Designing a nanobody against a Ferrimonas protein

How can a binder cover a greasy patch that is surrounded by negative charge? The site on this target, a regulator of ribonuclease activity B domain-containing protein from Ferrimonas, mixes leucine, methionine and aromatic side chains with many carboxylates. Nonpolar surface favors burial, but burying a carboxylate without a partner is costly.

Target sequence, possibly a single domain: MAFPNDANGELLSLMQQEGIDLTQPYMLDFYVVFGSEKQGQLTAEAVTEAFPGAGVFLNLSEDTGQWELRLQQEMVPEYEAIGAIEARLAELAKPFKGKTDGWGMLEPEDEEE

Starting nanobody: QVQLQESGGGLVQAGGSLRLSCATSTHEPRRYNFAWFRQAPGKEREFVAVLRAKPLRLDYANSVKNRFTISRDNAKNTVYLQMNSLKPEDTAVYYCAATTRDIGGTGPSLFDNWGQGTQVTVSS

A model of the two together, with the target as the first chain:
């Protein structure tokens, strides 16, 4: 089945083109951006409480001057589940002027060590 | 060093749609971050959309969210920009750009490979 014609649907479609089995879990990163470190720190605290045990990171983008929160989620990349996480992040970020900035997938490493 | 060639620009009425293509010389498109930028007369080149390689991620400028979609067809080694609901303010030369560097932002200086651009003109 084709995905919806939006940013999330296009990324899922690209994953299928790359041969990724969308029935399996992957590590996904979800992003929120902020104008200041303090706004990012406050949001990161709220996100950590809302997603216990999940990786939450905050970094400065030197190119844009924006602070970027990254939420890691191991999940099956289903369209509606992804949208639900983005909606939750938008709610958590709103009091601190954060804006969601999409999501991405870490590809499995090609080599064994 | 990847070579990039844009095509598909033209004149379109406001509210219309247009799809830009960026033919790439690479057989390993998964290694590249690909982006679209645009430049209107008298303005600086501005970010439109990016397809990031690591992690695999799509991002858009706020001005084009929900109207434009970046995509890649690996079989054709081509990156696309689907532009819907076009407005006169979308009028610009559109550039395809690429880099293998790890990038954390959307500035044009992050990209070291560029196409020559294709003109998009949106009439009212």

All structures and outcomes here come from computation, not from experiment. Residues are numbered sequentially along each chain, not by an antibody scheme, and belong to the nanobody unless assigned to the target. Each round tests substitutions on the incumbent, the best design so far.

1. What does Arg30Lys/Arg57Val, in CDR1 and CDR2, do to the starting design? The variant is predicted to bind far worse and cannot be placed reliably on the target. Arg30 forms a salt bridge with target Glu18, while Arg57 lies against target Tyr31, Trp103 and Gly104 and pairs with target Glu68 and Asp101. Lysine keeps its charge but valine offers neither charge nor reach, making position 57 the likelier cause.

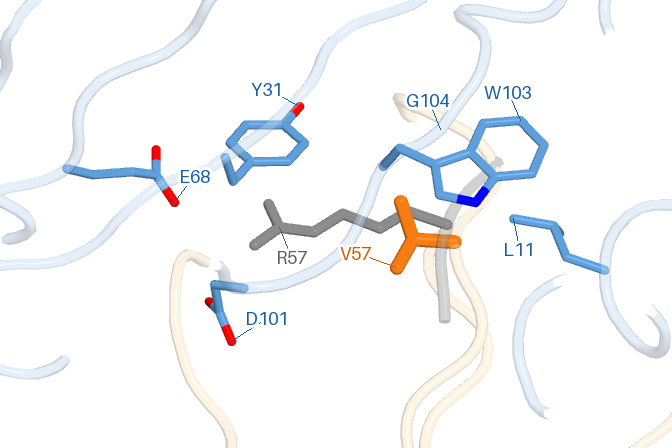
Arg57Val near target Tyr31, Glu68 and Asp101, with the old side chain gray, the new one orange and target residues blue. Dashes in these pictures mark polar contacts in a single prediction; the text counts only contacts that most of the models share.

2. How does Leu56Lys/Asp59Glu in CDR2 fare? It is predicted to be very harmful, leaving no trustworthy pose. Leu56 nestles against the target's helical Leu11, Leu14 and Met15, and its backbone hydrogen-bonds to that of target Met105. Lysine would bring charge into this oily patch, while Glu59 would preserve an existing repulsion with target Asp101.

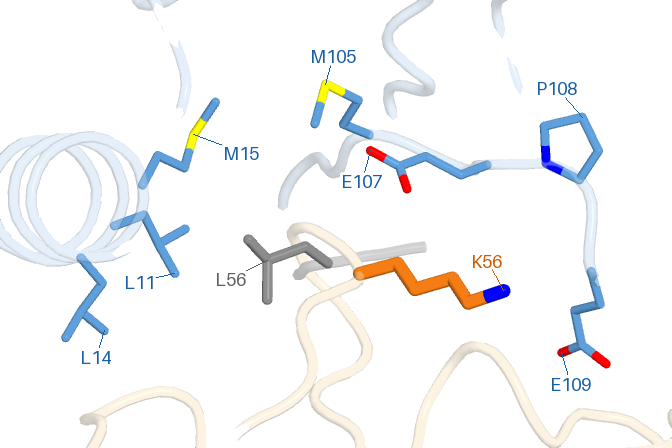
Lys replacing Leu56 beside target Leu11, Leu14, Met15 and Met105.

3. What follows from Gly105Arg/Gly107Arg in CDR3? This design is predicted to bind better and becomes the incumbent. Gly105 only grazes the target and Gly107 has no lasting contact, whereas Arg105 rests on target Asp63 and hydrogen-bonds with it, and Arg107 brushes the same residue. Positive charge plausibly suits this acidic loop, although the two arginines cannot be credited separately. Contacts from Pro55 to target Leu106 and from Gly104 to target Ser61 are lost.

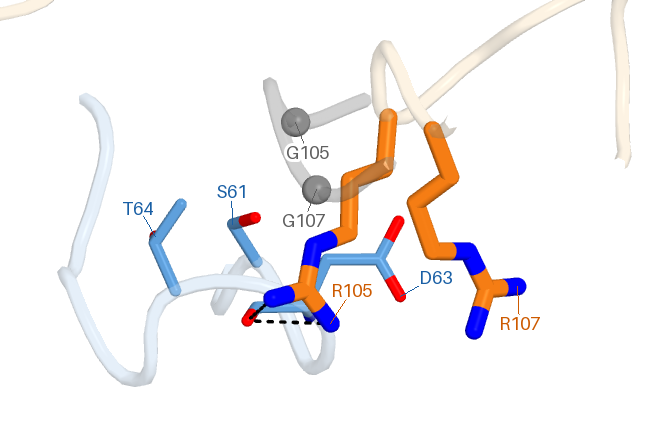
Gly105Arg/Gly107Arg beside target Ser61, Asp63 and Thr64.

4. What about Arg30Leu/Pro55Glu/Arg105Tyr, spanning all three CDRs? The variant is predicted to bind much worse, and its position is uncertain. It removes the arginines facing target Glu18 and Asp63 and adds an acid where Pro55 skims target Tyr31, Met105 and Leu106. Together these shifts in charge probably work against an acidic surface.

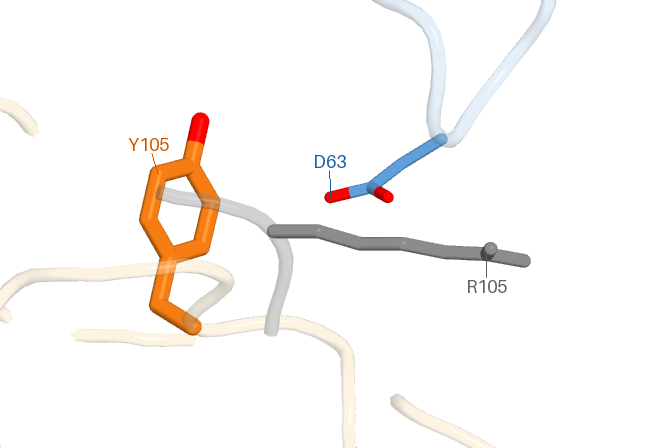
Arg105Tyr near target Asp63, with the variant laid onto the earlier pose.

5. Where does Asp102His/Arg105Ser in CDR3 lead? The pair is predicted to be harmless but no improvement, so the incumbent stays. Neither residue at 102 holds a steady contact. Ser105 still leans on target Asp63 without the arginine's hydrogen bonds, suggesting that those bonds are dispensable.

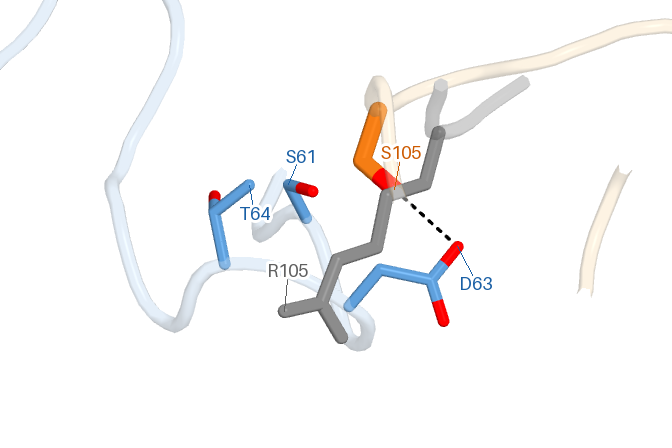
Arg105Ser next to target Ser61, Asp63 and Thr64.

6. How does the design respond to Arg57Phe/Arg105Ile? It is predicted to bind far worse, with no dependable pose. Phenylalanine could lie against target Tyr31 but cannot pair with target Glu68 or Asp101. Isoleucine also removes the arginine facing target Asp63, but since round 5 tolerates that loss, suspicion falls mainly on Phe57.

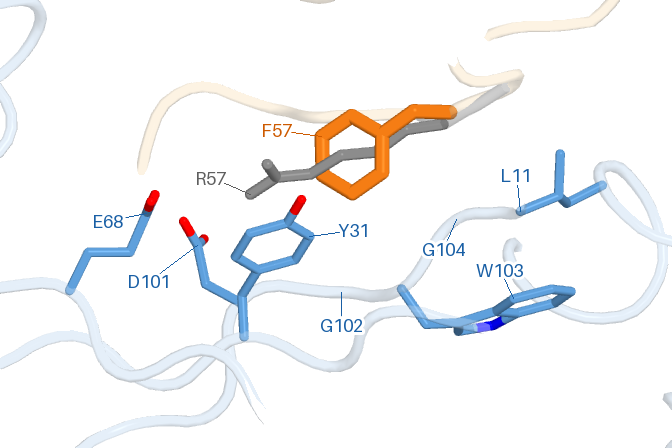
Arg57Phe among target Tyr31, Glu68, Asp101 and Trp103.

7. What is the effect of Leu56Ile/Arg57Phe in CDR2? The combination is predicted to be severely harmful, and the model finds no convincing placement. Isoleucine keeps position 56 nonpolar for the target's helix, though with a different shape. Phenylalanine again leaves target Glu68 and Asp101 without their arginine, which may be explanation enough.

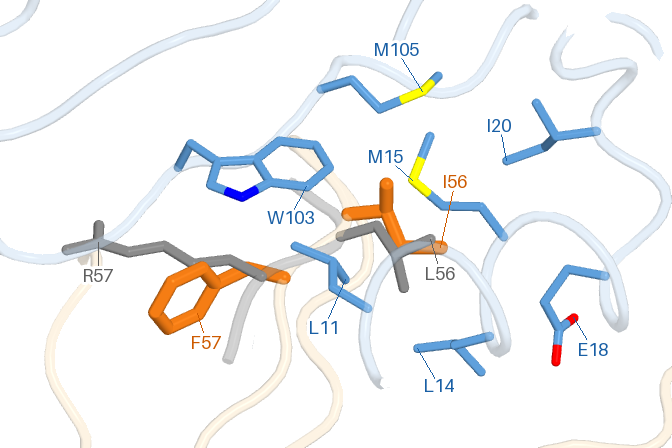
Leu56Ile/Arg57Phe with target Leu11, Leu14, Met15 and Trp103.

8. What comes of Leu51Phe/Leu56Val, also in CDR2? This variant is predicted to bind much worse and has no reliable pose. Both leucines touch target Leu14, and both replacements are hydrophobic, so the problem is probably fit. The ring may crowd the helix, or the shorter valine may leave a gap.

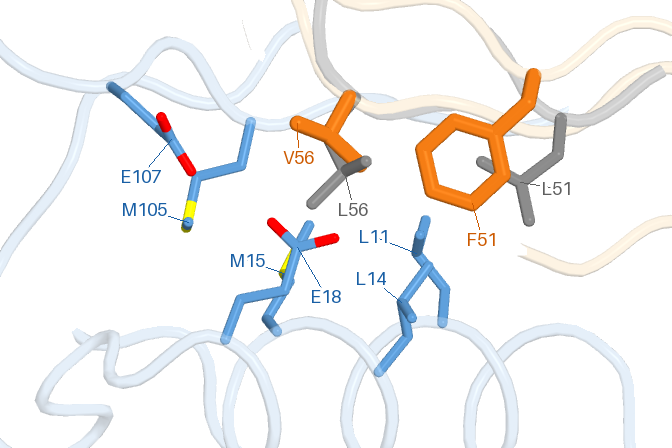
Leu51Phe/Leu56Val near target Leu11, Leu14 and Met15.

9. How does Arg30Tyr/Asp102Asn, in CDR1 and CDR3, compare? It is predicted to bind worse. Arg30 has a salt bridge with target Glu18 and a hydrogen bond to its backbone, whereas Tyr30 makes only glancing contact. Position 102 still has no steady partner, so the lost arginine is the more plausible cause.

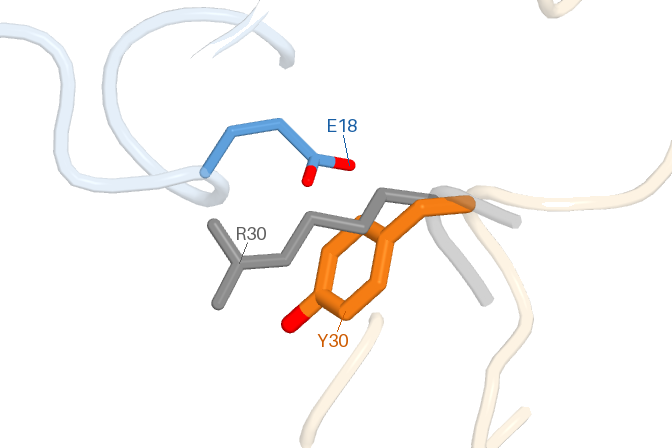
Arg30Tyr beside target Glu18.

10. What does Arg105Ser/Phe111Ile/Asp112Glu in CDR3 bring? The trio is predicted to be helpful and is carried forward. Ser105 only brushes target Asp63, and positions 111 and 112 have no steady contact before or after, so direct contacts do not explain the gain. Elsewhere, Pro55 settles against target Gly104 and Met105, and framework Tyr60 hydrogen-bonds to target Glu10. Arg30 trades target Glu18 for target Glu107, and Leu56 slips off target Leu14.

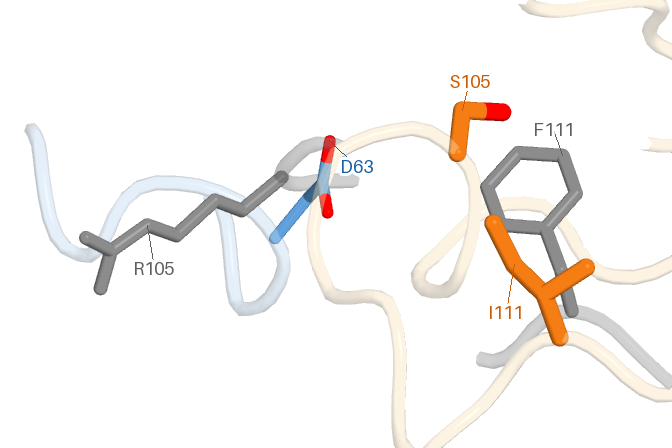
Arg105Ser/Phe111Ile with target Asp63, the old binder laid onto the new pose.

11. What happens with Arg30Phe/Pro55Leu/Ile103Leu, one in each CDR? The design is predicted to bind far worse and cannot be positioned with confidence. Phenylalanine cannot keep the salt bridge to target Glu107. Leucine replaces the rigid proline lying along target Gly104, Met105 and Leu106, and Leu103 reshapes a side chain resting on target Glu62 and Asp63. Any of these could contribute.

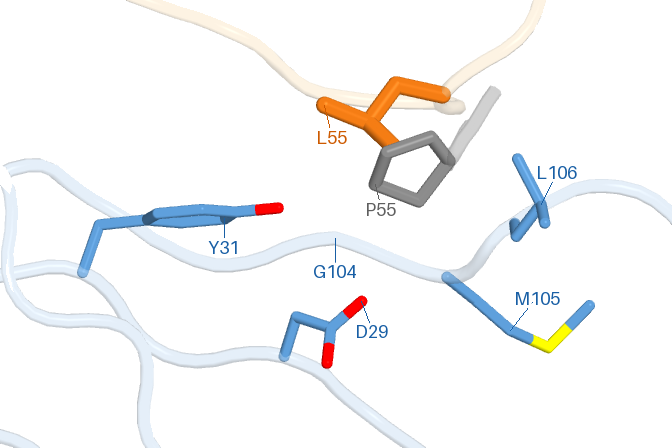
Pro55Leu near target Tyr31, Gly104, Met105 and Leu106.

12. How does Thr106Val/Arg107Gly in CDR3 turn out? It is predicted to be harmful. In the incumbent, Thr106 hydrogen-bonds to target Asp63 through both side chain and backbone, while Arg107 rests on that aspartate and bonds to the backbone of target Glu62. Valine, similar in shape but lacking the hydroxyl, hardly reaches the aspartate, and glycine loses touch. Arg30 returns to target Glu18, but this apparently cannot offset the weaker hold on the acidic loop.

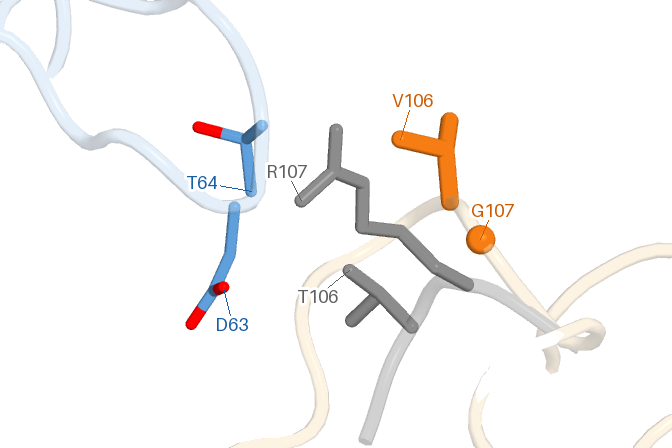
Thr106Val/Arg107Gly by target Asp63 and Thr64, the old binder laid onto the new pose.

13. What results from Leu56Ile/Ile103Pro, in CDR2 and CDR3? The variant is predicted to bind about equally well and is not kept. Ile56 shifts its side-chain contacts from target Leu11 and Met105 to target Met15 and Glu107, but retains the backbone hydrogen bond to target Met105. Pro103 only skims target Glu62 and Asp63, where isoleucine sits snugly. Tolerance of Ile56 here points further to Phe57 as the problem in round 7.

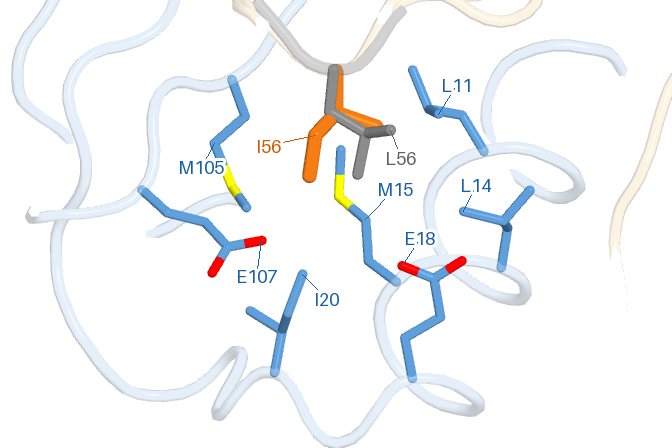
Leu56Ile among target Leu11, Met15, Met105 and Glu107.

14. What does Leu51Phe/Leu56Val do on the present incumbent? Again it is predicted to bind far worse, without a credible pose. Leu51 covers target Leu14, and Leu56 covers target Leu11 and Met105. Because isoleucine is accepted at 56, branching near the backbone is unlikely to be the whole explanation, leaving valine's smaller size or phenylalanine's bulk as candidates.

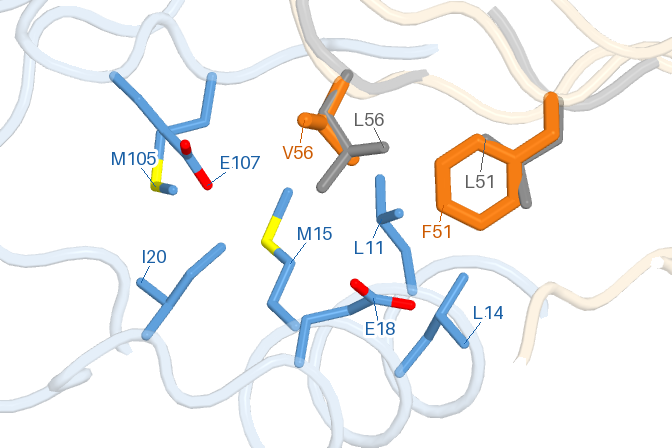
Leu51Phe/Leu56Val beside target Leu11, Leu14 and Met105.

15. How about Arg57Thr/Thr106Ser, in CDR2 and CDR3? The pair is predicted to be strongly harmful, and no placement is dependable. Serine keeps a hydroxyl that could serve target Asp63. Threonine at 57 is polar but short and uncharged, so it probably cannot replace arginine's reach to target Glu68 and Asp101.

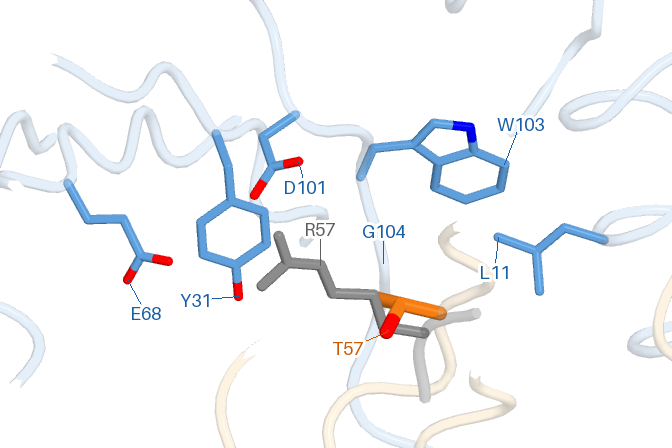
Arg57Thr facing target Tyr31, Glu68, Asp101 and Trp103.

16. Where does Arg57Phe/Leu58Thr in CDR2 leave the design? It is predicted to bind much worse, with its pose unresolved. Besides giving up the salt bridges of Arg57, it puts a smaller, polar residue where Leu58 lies against target Glu10 and Leu11. The effect of Thr58 cannot be separated from that of Phe57.

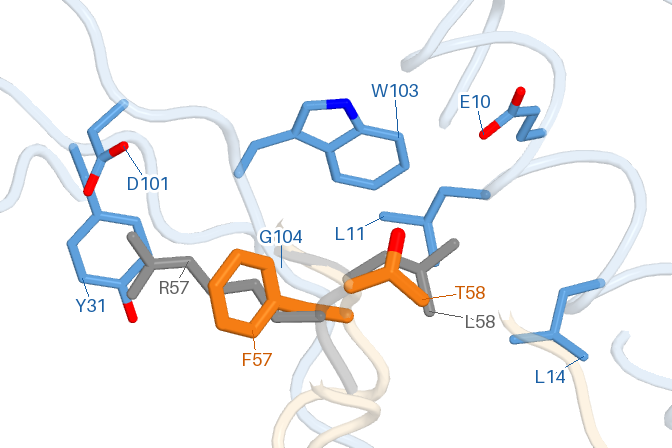
Arg57Phe/Leu58Thr near target Glu10, Leu11, Tyr31 and Asp101, with the variant laid onto the earlier pose.

17. What is the outcome of Gly104Asp/Leu110Ser in CDR3? This variant is predicted to bind better and takes over as incumbent. Position 104 only grazes target Asp63 before and after, and position 110 has no steady contact, so the benefit looks indirect. Arg30 regains its salt bridge with target Glu18, Leu56 returns to target Leu14, and framework Lys65 pairs with target Asp101. A few contacts lapse, including the salt bridge between Arg52 and target Asp63.

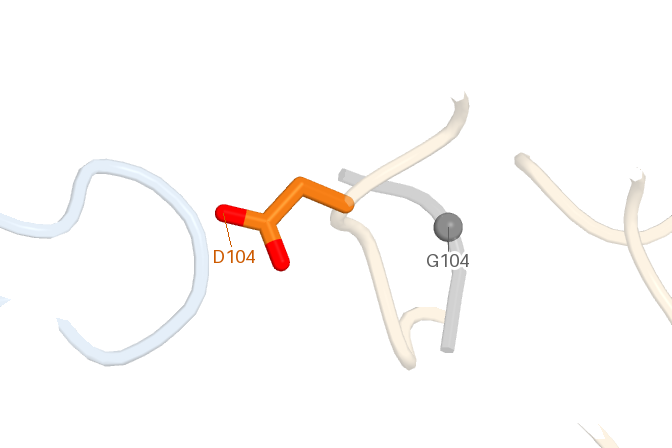
Gly104Asp, with the old binder laid onto the new pose and no target residue close enough to draw.

The best design overall comes from round 17 and carries Gly104Asp/Gly105Ser/Gly107Arg/Leu110Ser/Phe111Ile/Asp112Glu, all in CDR3. It is predicted to bind far better than the start, with moderate confidence in the modelled interface.

Its sequence: QVQLQESGGGLVQAGGSLRLSCATSTHEPRRYNFAWFRQAPGKEREFVAVLRAKPLRLDYANSVKNRFTISRDNAKNTVYLQMNSLKPEDTAVYYCAATTRDIDSTRPSSIENWGQGTQVTVSS

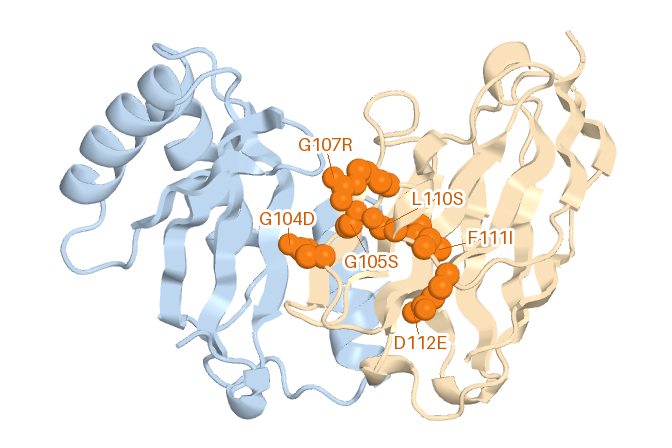
The final complex, with the target pale blue, the binder pale orange and side chains that differ from the start as orange spheres.

What does this target want from a binder? The predictions favor a closely fitted nonpolar core in CDR2. Leu51, Leu56 and Leu58 cover the target helix around Leu11 and Leu14, while Pro55 and the backbone of residue 56 follow the target strand around Met105. Position 56 appears to need a side chain about the size of leucine or isoleucine. Position 57 favors arginine, which both lies against the target's aromatic rings and pairs with target Glu68 and Asp101. Every variant lacking it is predicted to bind far worse, although it is never substituted alone.

Around that core, the predictions favor positive charges and hydrogen-bond donors. Arg30 and framework Arg72 meet target Glu18, while Ser105, Thr106 and Arg107 engage target Asp63. They argue against nonpolar or aromatic residues at 30, charge at 56, combining Phe51 with Val56, and stripping the polar groups from 106 and 107 together. CDR3 has the most room for change, even at positions that do not touch the target.